The starting design is a nanobody modelled against gas vesicle protein K, where it sits on a mostly helical patch.

Target: MSIKVDEDNWRKAILGLVLALAEIIRDAIQIQGMKRMEKGSLTDEEIERFGSALMELNNALEHIKKEQDIVKVVKQVRDGLDDVVDDAVNKIANPERWAEEFEKQVEKAGI

Starting nanobody: DVQLVESGGGLVQPGGSLRLSCAASESIFNQYNMAWYRQGPGEQRELVAVIFRNGFAFYADSVKGRFTISRDNAKNMVYLLMSNLRPEDTAVYYCNRGAREPWGQGTQVTVSS

Predicted complex (target, then binder):
């Protein structure tokens, strides 16, 4: 194993993490923008800027993933993060789990 | 004011498909980002999908993967193709540009066995 091969693997892993986080942020921005559109709180110009910005961001992320050959790495990171998010959502959506999660938070806070 | 007319609703069985259409009285769809909304019985109106002028489309999580919004600027039409319909999709569907008054009458979609 050479240091150069290990450096390339670590570089792809770091880029994969950064792009996965960027995609999560893009998804959050999309949800927030849709909520504003639902409420009617955006002008036509604001909606246009929002759509253009998200298109450019999406295209840039897709380009980097393909150029750096990290599509699979990003997917693996996203899948691992989605599992954590899904577990948290299941706890929130399942009322009998609320008491367990609340109790854990109380113990962590030392109350 | 530009008038928007929704059509294509109806009664379908769960798992069925429908295509909703939105027509405008003027050629506006190349100028505006358009969206579909829905309002179920006793519920607030919610955004279902948006199609931007640049061709990007976004969807509410509840319909992602099942619904497709599209536009045909030459025909001045916006569409919502609904697949794998569920009883929860039962609502009056409206097209609009950014949730502005006035709203059209909408088109009723009922998903029931």
């Amino acid at each position: 194993m050479s240091i150069k091969v290990d450096e390339d693997n670590w570089r792809k892993a770091i880029l994969g993490l950064v792009l996965a986080l960027a995609e999560i942020i893009r998804d959050a921005i999309q949800i927030q923008g849709m909520k504003r559109m639902e409420k009617g709180s955006l002008t036509d110009e604001e909606i246009e800027r929002f759509g253009s910005a998200l298109m450019e961001l999406n295209n840039a992320l897709e380009h980097i993933k393909k150029e750096q050959d990290i599509v699979k790495v990003v997917k693996q990171v996203r899948d691992g993060l989605d599992d954590v998010v899904d577990d948290a959502v299941n706890k929130i959506a399942n009322p009998e789990r609320w008491a367990e999660e609340f109790e854990k938070q109380v113990e962590k806070a030392g109350i | 004011d530009v008038q928007l007319v929704e059509s294509g609703g109806g009664l379908v069985q769960p798992g069925g498909s429908l295509r909703l259409s939105c027509a405008a009285s003027e050629s506006i769809f190349n100028q505006y980002n358009m969206a579909w909304y829905r309002q179920g019985p006793g519920e607030q109106r919610e955004l279902v999908a948006v199609i931007f002028r640049n061709g990007f489309a976004f969807y509410a999580d509840s319909v992602k993967g099942r619904f497709t919004i599209s536009r045909d600027n030459a025909k001045n039409m916006v569409y919502l193709l609904m697949s794998n319909l569920r009883p929860e999709d039962t609502a009056v569907y409206y097209c609009n540009r950014g949730a502005r008054e006035p709203w059209g009458q909408g088109t009723q979609v009922t998903v029931s066995s």

Structures and outcomes here are computed, so the effects are plausible but untested. Numbering runs sequentially along each chain, without an antibody scheme.

The nanobody's framework residues Leu47 and Val50 and CDR2 rings Phe52, Phe56 and Phe58 cover a largely nonpolar surface that includes the target's Met34, Met37, Ile47, Phe50, Leu54 and Met55. Beside it, the binder's Arg53 pairs with target Glu48, and its Arg97 and Arg100 with target Asp44. Swaps are always in the binder and are made on the working design, the best so far.

Binder Ala35 in CDR1 has no steady target contact, while Phe52 rests on target Ile47, Phe50 and Gly51. Does p.Ala35Pro/p.Phe52Val improve binding?

Prediction: No, binding stays about the same, and the working design stands. Pro35 also makes no steady contact, and Val52 lies against target Glu48. Binder Asn33 trades its hydrogen bond to Glu48 for one to the Asp44 backbone. Such rearrangements may offset the missing ring.

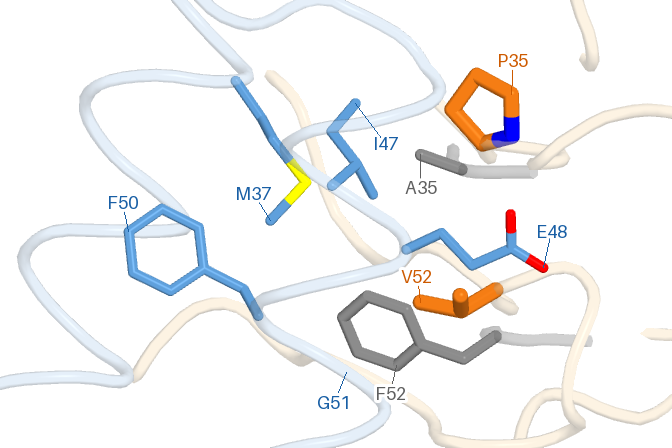
The p.Ala35Pro/p.Phe52Val variant near target Ile47, Glu48 and Phe50, with old side chains gray, new ones orange and target residues blue. Dashes in these pictures mark polar contacts in a single prediction; some don't hold up in repeat predictions, and the text doesn't count them.

Ala99 in CDR3 only grazes the target from Met37 to Gly40. Is p.Ala99Val a stronger binder than the working design?

Prediction: No, far weaker. No reliable pose emerges, so the swap is dropped. A branched side chain may crowd this spot or bend CDR3, though the faint original contacts do not settle it.

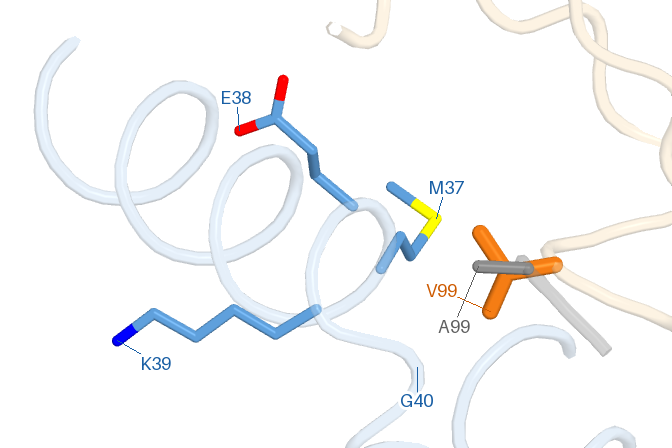
The p.Ala99Val swap beside target Met37, Glu38, Lys39 and Gly40.

In CDR2, Arg53 forms a salt bridge with target Glu48, and Tyr59 brushes target Met34. Does p.Arg53Glu/p.Tyr59Arg strengthen or weaken the complex?

Prediction: It weakens it greatly, leaving no trustworthy pose, and is discarded. Glu53 would bring negative charge up to Glu48, making repulsion plausible, but Arg59 may contribute too.

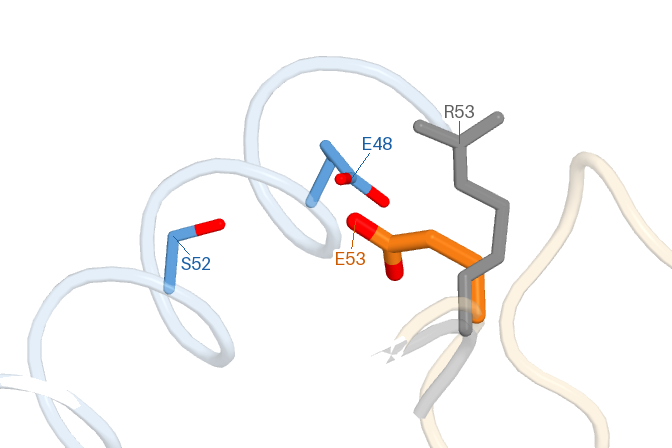
The p.Arg53Glu swap near target Glu48 and Ser52, with the variant laid onto the earlier pose.

The binder's Phe56 lies against target Met55 and Asn58. Does p.Phe56Val make the nanobody bind better?

Prediction: No, it binds far worse, with no dependable placement, so Phe56 stays. Valine is nonpolar but short, and probably cannot cover the helix surface as a ring does.

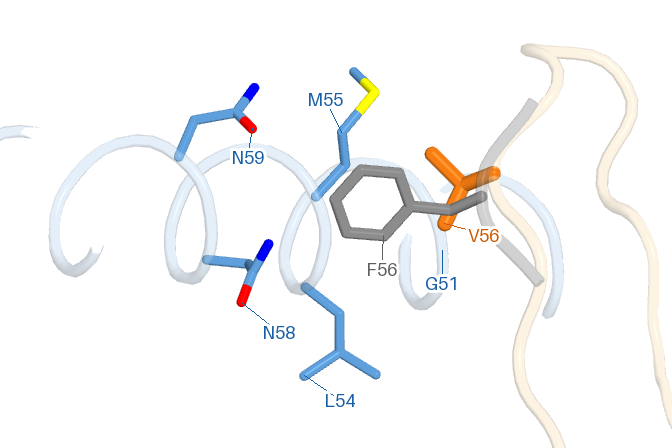
The p.Phe56Val swap near target Leu54, Met55 and Asn58.

Return to Phe52, seated on target Ile47, Phe50 and Gly51. Does p.Phe52Trp bind more strongly than the working design?

Prediction: No, the two are equivalent, and phenylalanine stays. Tryptophan keeps Ile47 and Gly51, reaches Met37 instead of Phe50 and hydrogen-bonds to the Ile47 backbone. Binder Asn54, however, loses its bond to the target's Gly51 backbone, so gains and losses may cancel.

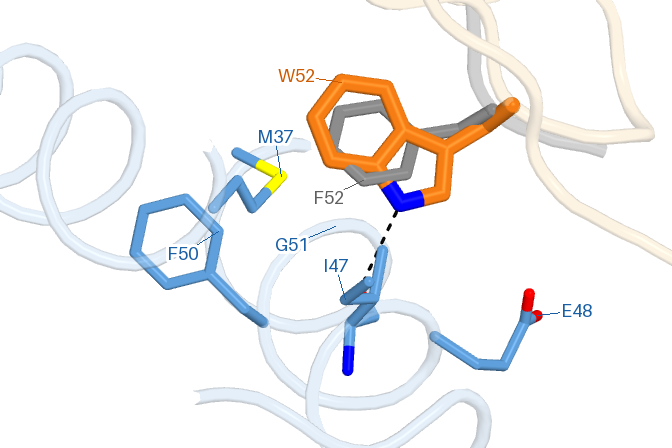
The p.Phe52Trp swap among target Met37, Ile47, Phe50 and Gly51.

Consider again Phe56, on target Met55 and Asn58. Does p.Phe56Asn tighten or loosen the complex?

Prediction: It loosens it and is not kept. Asn56 still touches Met55 but misses Asn58, and binder Asn54 loses its bond to the Gly51 backbone. A small polar amide is probably a poor cover for methionine.

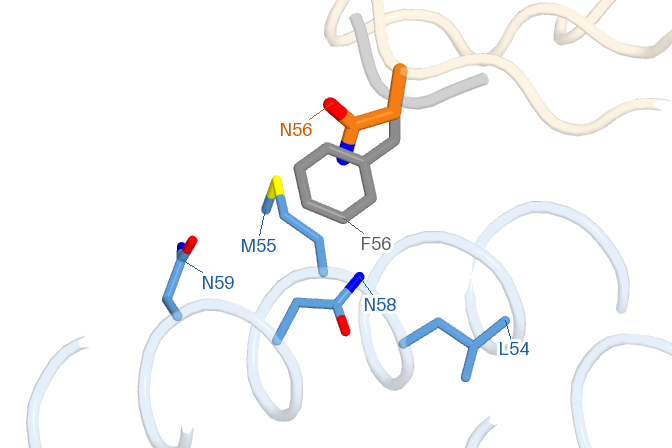
The p.Phe56Asn swap near target Leu54, Met55 and Asn58.

Leucine is nonpolar and longer than valine. At that same contact with target Met55 and Asn58, does p.Phe56Leu improve binding?

Prediction: No, binding is far worse, no convincing pose is found, and Phe56 remains. Together, these replacements suggest that the broad, flat ring matters more than greasiness alone. The contacts do not explain why asparagine suffers less.

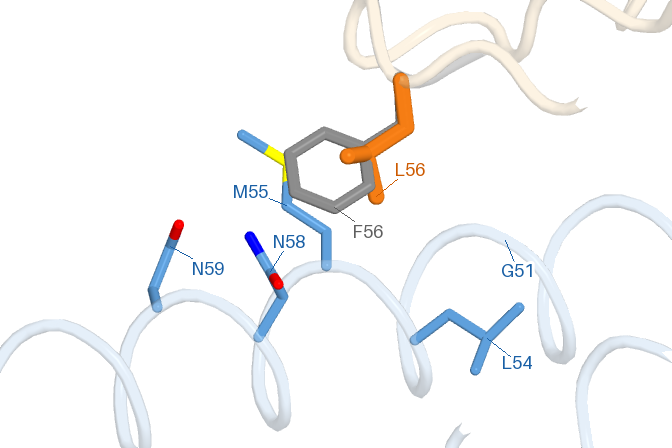
The p.Phe56Leu swap near target Leu54, Met55 and Asn58.

Asn33 in CDR1 touches target Ile47 and hydrogen-bonds to Glu48, the salt-bridge partner of binder Arg53. Is p.Asn33Ala/p.Arg53Thr a stronger binder than the working design?

Prediction: Yes, stronger, and it becomes the working design. Ala33 bonds to Glu48 through its backbone, while Thr53 nestles against Glu48 and bonds through both backbone and side chain. Binder Phe52 shifts from target Phe50 to Met37. Short, well-placed donors may hold the carboxylate better than a flexible arginine does, although neither swap can be credited alone.

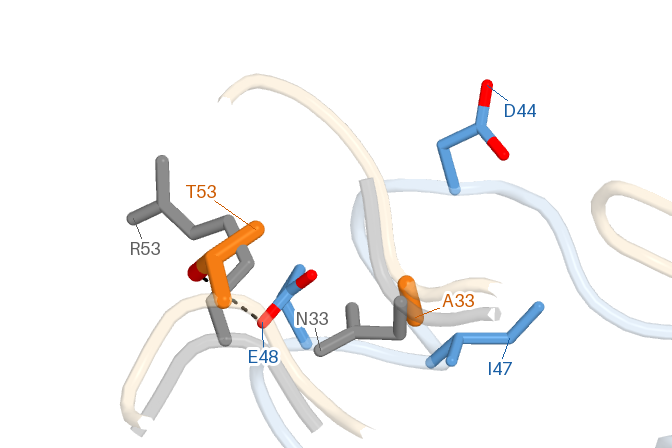
The p.Asn33Ala/p.Arg53Thr swaps near target Asp44, Ile47 and Glu48.

Gly98 in CDR3 makes only glancing contact with target Met37, Gly40 and Ile47. Does p.Gly98Asn strengthen or weaken the complex?

Prediction: It does neither, so glycine stays. Asn98 hydrogen-bonds to target Asp44 and the Leu42 backbone and leans on Ile47, while binder Arg97 loses its packing against Asp44. The new bonds may merely replace bonds to water.

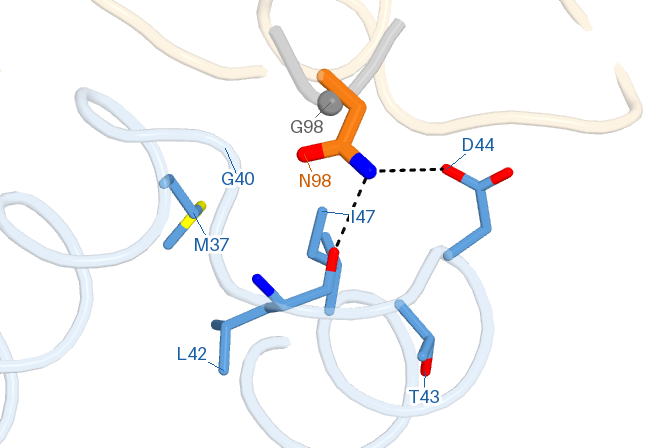
The p.Gly98Asn swap near target Leu42, Asp44 and Ile47.

The binder's Thr53 both presses against target Glu48 and hydrogen-bonds to it. Does p.Thr53Ser give better binding?

Prediction: No, about the same, and threonine is retained. Serine loses the packing but preserves the backbone and side-chain bonds, suggesting that the methyl group adds little.

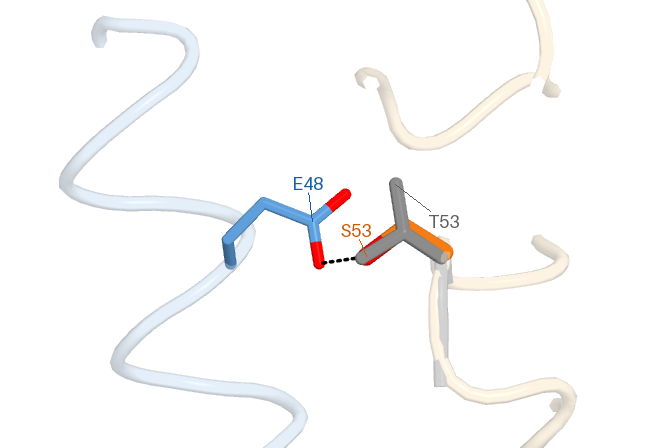
The p.Thr53Ser swap beside target Glu48.

Phe52 now rests on target Met37, Ile47 and Gly51, and Gly98 skims Met37, Gly40 and Ile47. Is p.Phe52Gly/p.Gly98Ala stronger than the working design?

Prediction: No, equivalent, and it is set aside. Both new residues hardly meet the target. Binder Phe56 moves onto target Ile47 and binder Leu47 onto target Met37, so neighbours may make up for the absent ring.

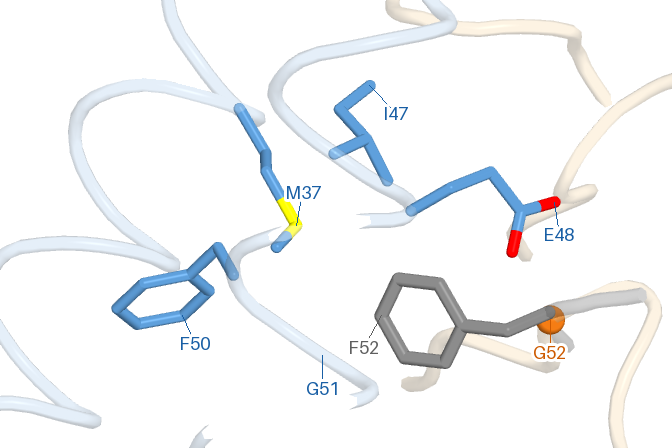
The p.Phe52Gly swap near target Met37, Ile47 and Gly51.

Tyr32 in CDR1 leans on target Asp44. Does p.Tyr32Gly strengthen the complex or weaken it?

Prediction: Neither, and tyrosine stays. Gly32 just brushes target Glu48, while binder Ala99 gains contact with Glu38 and Phe56 with Leu54. The tyrosine's contact appears dispensable, perhaps because arginines already engage Asp44.

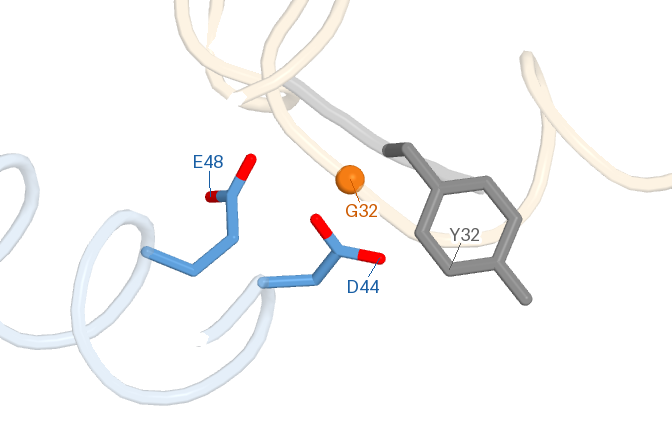
The p.Tyr32Gly swap near target Asp44 and Glu48.

Arg100 in CDR3 makes a salt bridge with target Asp44 and a hydrogen bond to the Leu42 backbone. Does p.Arg100Tyr improve binding?

Prediction: No, it binds far worse, has no credible pose and is rejected. Tyrosine lacks the positive charge and probably cannot serve both the carboxylate and the neighbouring loop backbone.

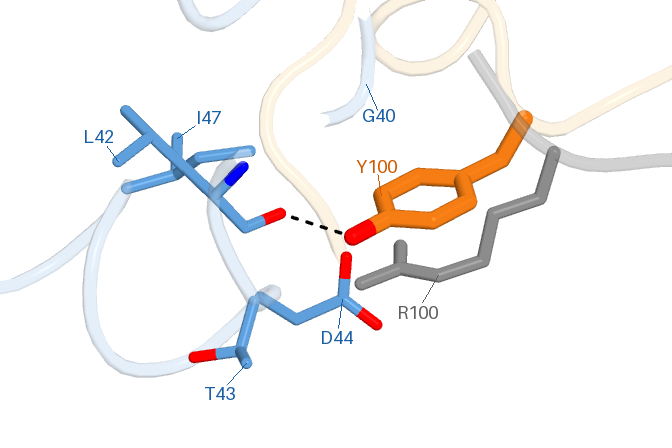
The p.Arg100Tyr swap near target Leu42, Thr43 and Asp44.

The binder's Phe58 sits among target Gln30, Met34, Phe50 and Leu54. Is p.Phe58Leu a stronger binder than the working design?

Prediction: Yes, stronger, and it is carried forward. Leucine keeps the same partners. Binder Leu47 gains target Met37, and Phe56 shifts from Asn58 to Leu54. A smaller nonpolar side chain may let the surfaces settle together, though similar shifts also appear in variants with no predicted gain.

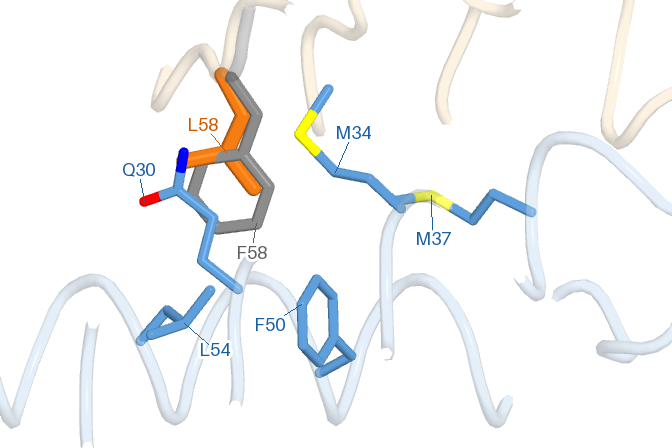
The p.Phe58Leu swap among target Gln30, Met34, Phe50 and Leu54.

With Leu58 in place, Thr53 still lies against target Glu48 and bonds to it. Does p.Thr53Ser strengthen or weaken this complex?

Prediction: It does neither, and threonine stays. Serine again keeps the hydrogen bonds without the packing, and binder Leu47 loses target Met37. The hydroxyl and backbone seem sufficient here.

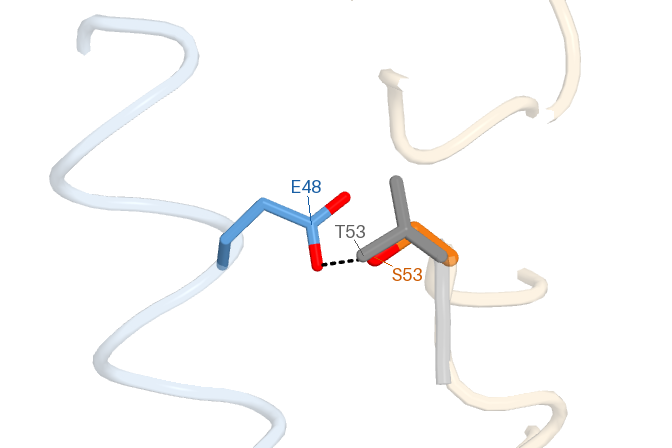
The p.Thr53Ser swap next to target Glu48.

In the working design, Phe52 covers target Met37, Ile47, Phe50 and Gly51, while Leu58 meets Gln30, Met34, Phe50 and Leu54. Does p.Phe52Glu/p.Leu58Arg make the nanobody bind better?

Prediction: No, far worse, with no reliable pose, so it is dropped. Both swaps put charge onto a largely nonpolar surface, where shedding water is probably costly. Their separate effects are unknown.

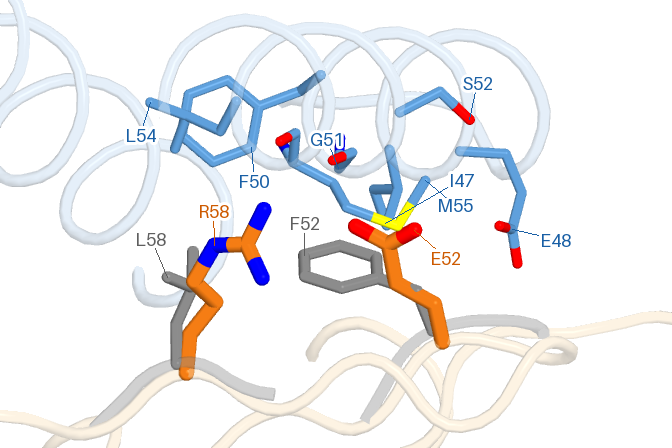
The p.Phe52Glu/p.Leu58Arg swaps near target Ile47, Phe50 and Leu54, with the variant laid onto the earlier pose.

The best design overall is therefore p.Asn33Ala/p.Arg53Thr/p.Phe58Leu. It is predicted to bind far better than the start, with moderate confidence in the modelled interface.

Final nanobody: DVQLVESGGGLVQPGGSLRLSCAASESIFNQYAMAWYRQGPGEQRELVAVIFTNGFALYADSVKGRFTISRDNAKNMVYLLMSNLRPEDTAVYYCNRGAREPWGQGTQVTVSS

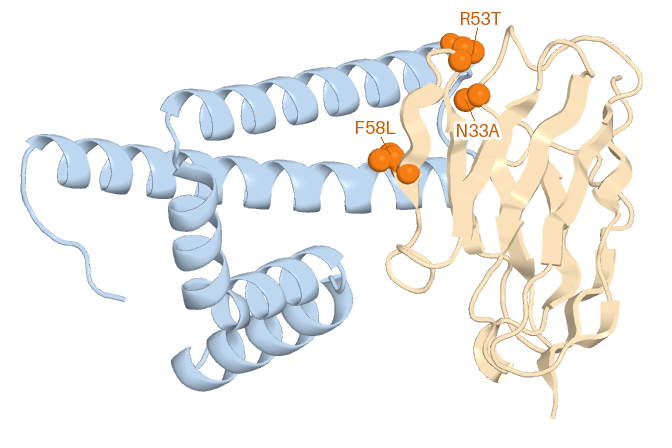
The whole final complex, with the target pale blue, the binder pale orange and side chains that differ from the start as orange spheres.

What does this target want from a binder? The predictions favor nonpolar cover for its Met34, Met37, Phe50, Leu54 and Met55, with leucine at binder position 58 and an aromatic ring at 56, supported by the unvaried Leu47 and Val50. Along the acidic edge, they favor Arg100 facing target Asp44 alongside Arg97, and threonine or serine at 53, paired with Ala33, to hydrogen-bond to target Glu48.

Binder positions 32, 52 and 98 appear forgiving of changes in size. The predictions disfavor trading away Phe56 or Arg100 and enlarging Ala99 to valine. Less certainly, because these swaps came in pairs, they also argue against an acid facing Glu48 and against charges on the nonpolar patch.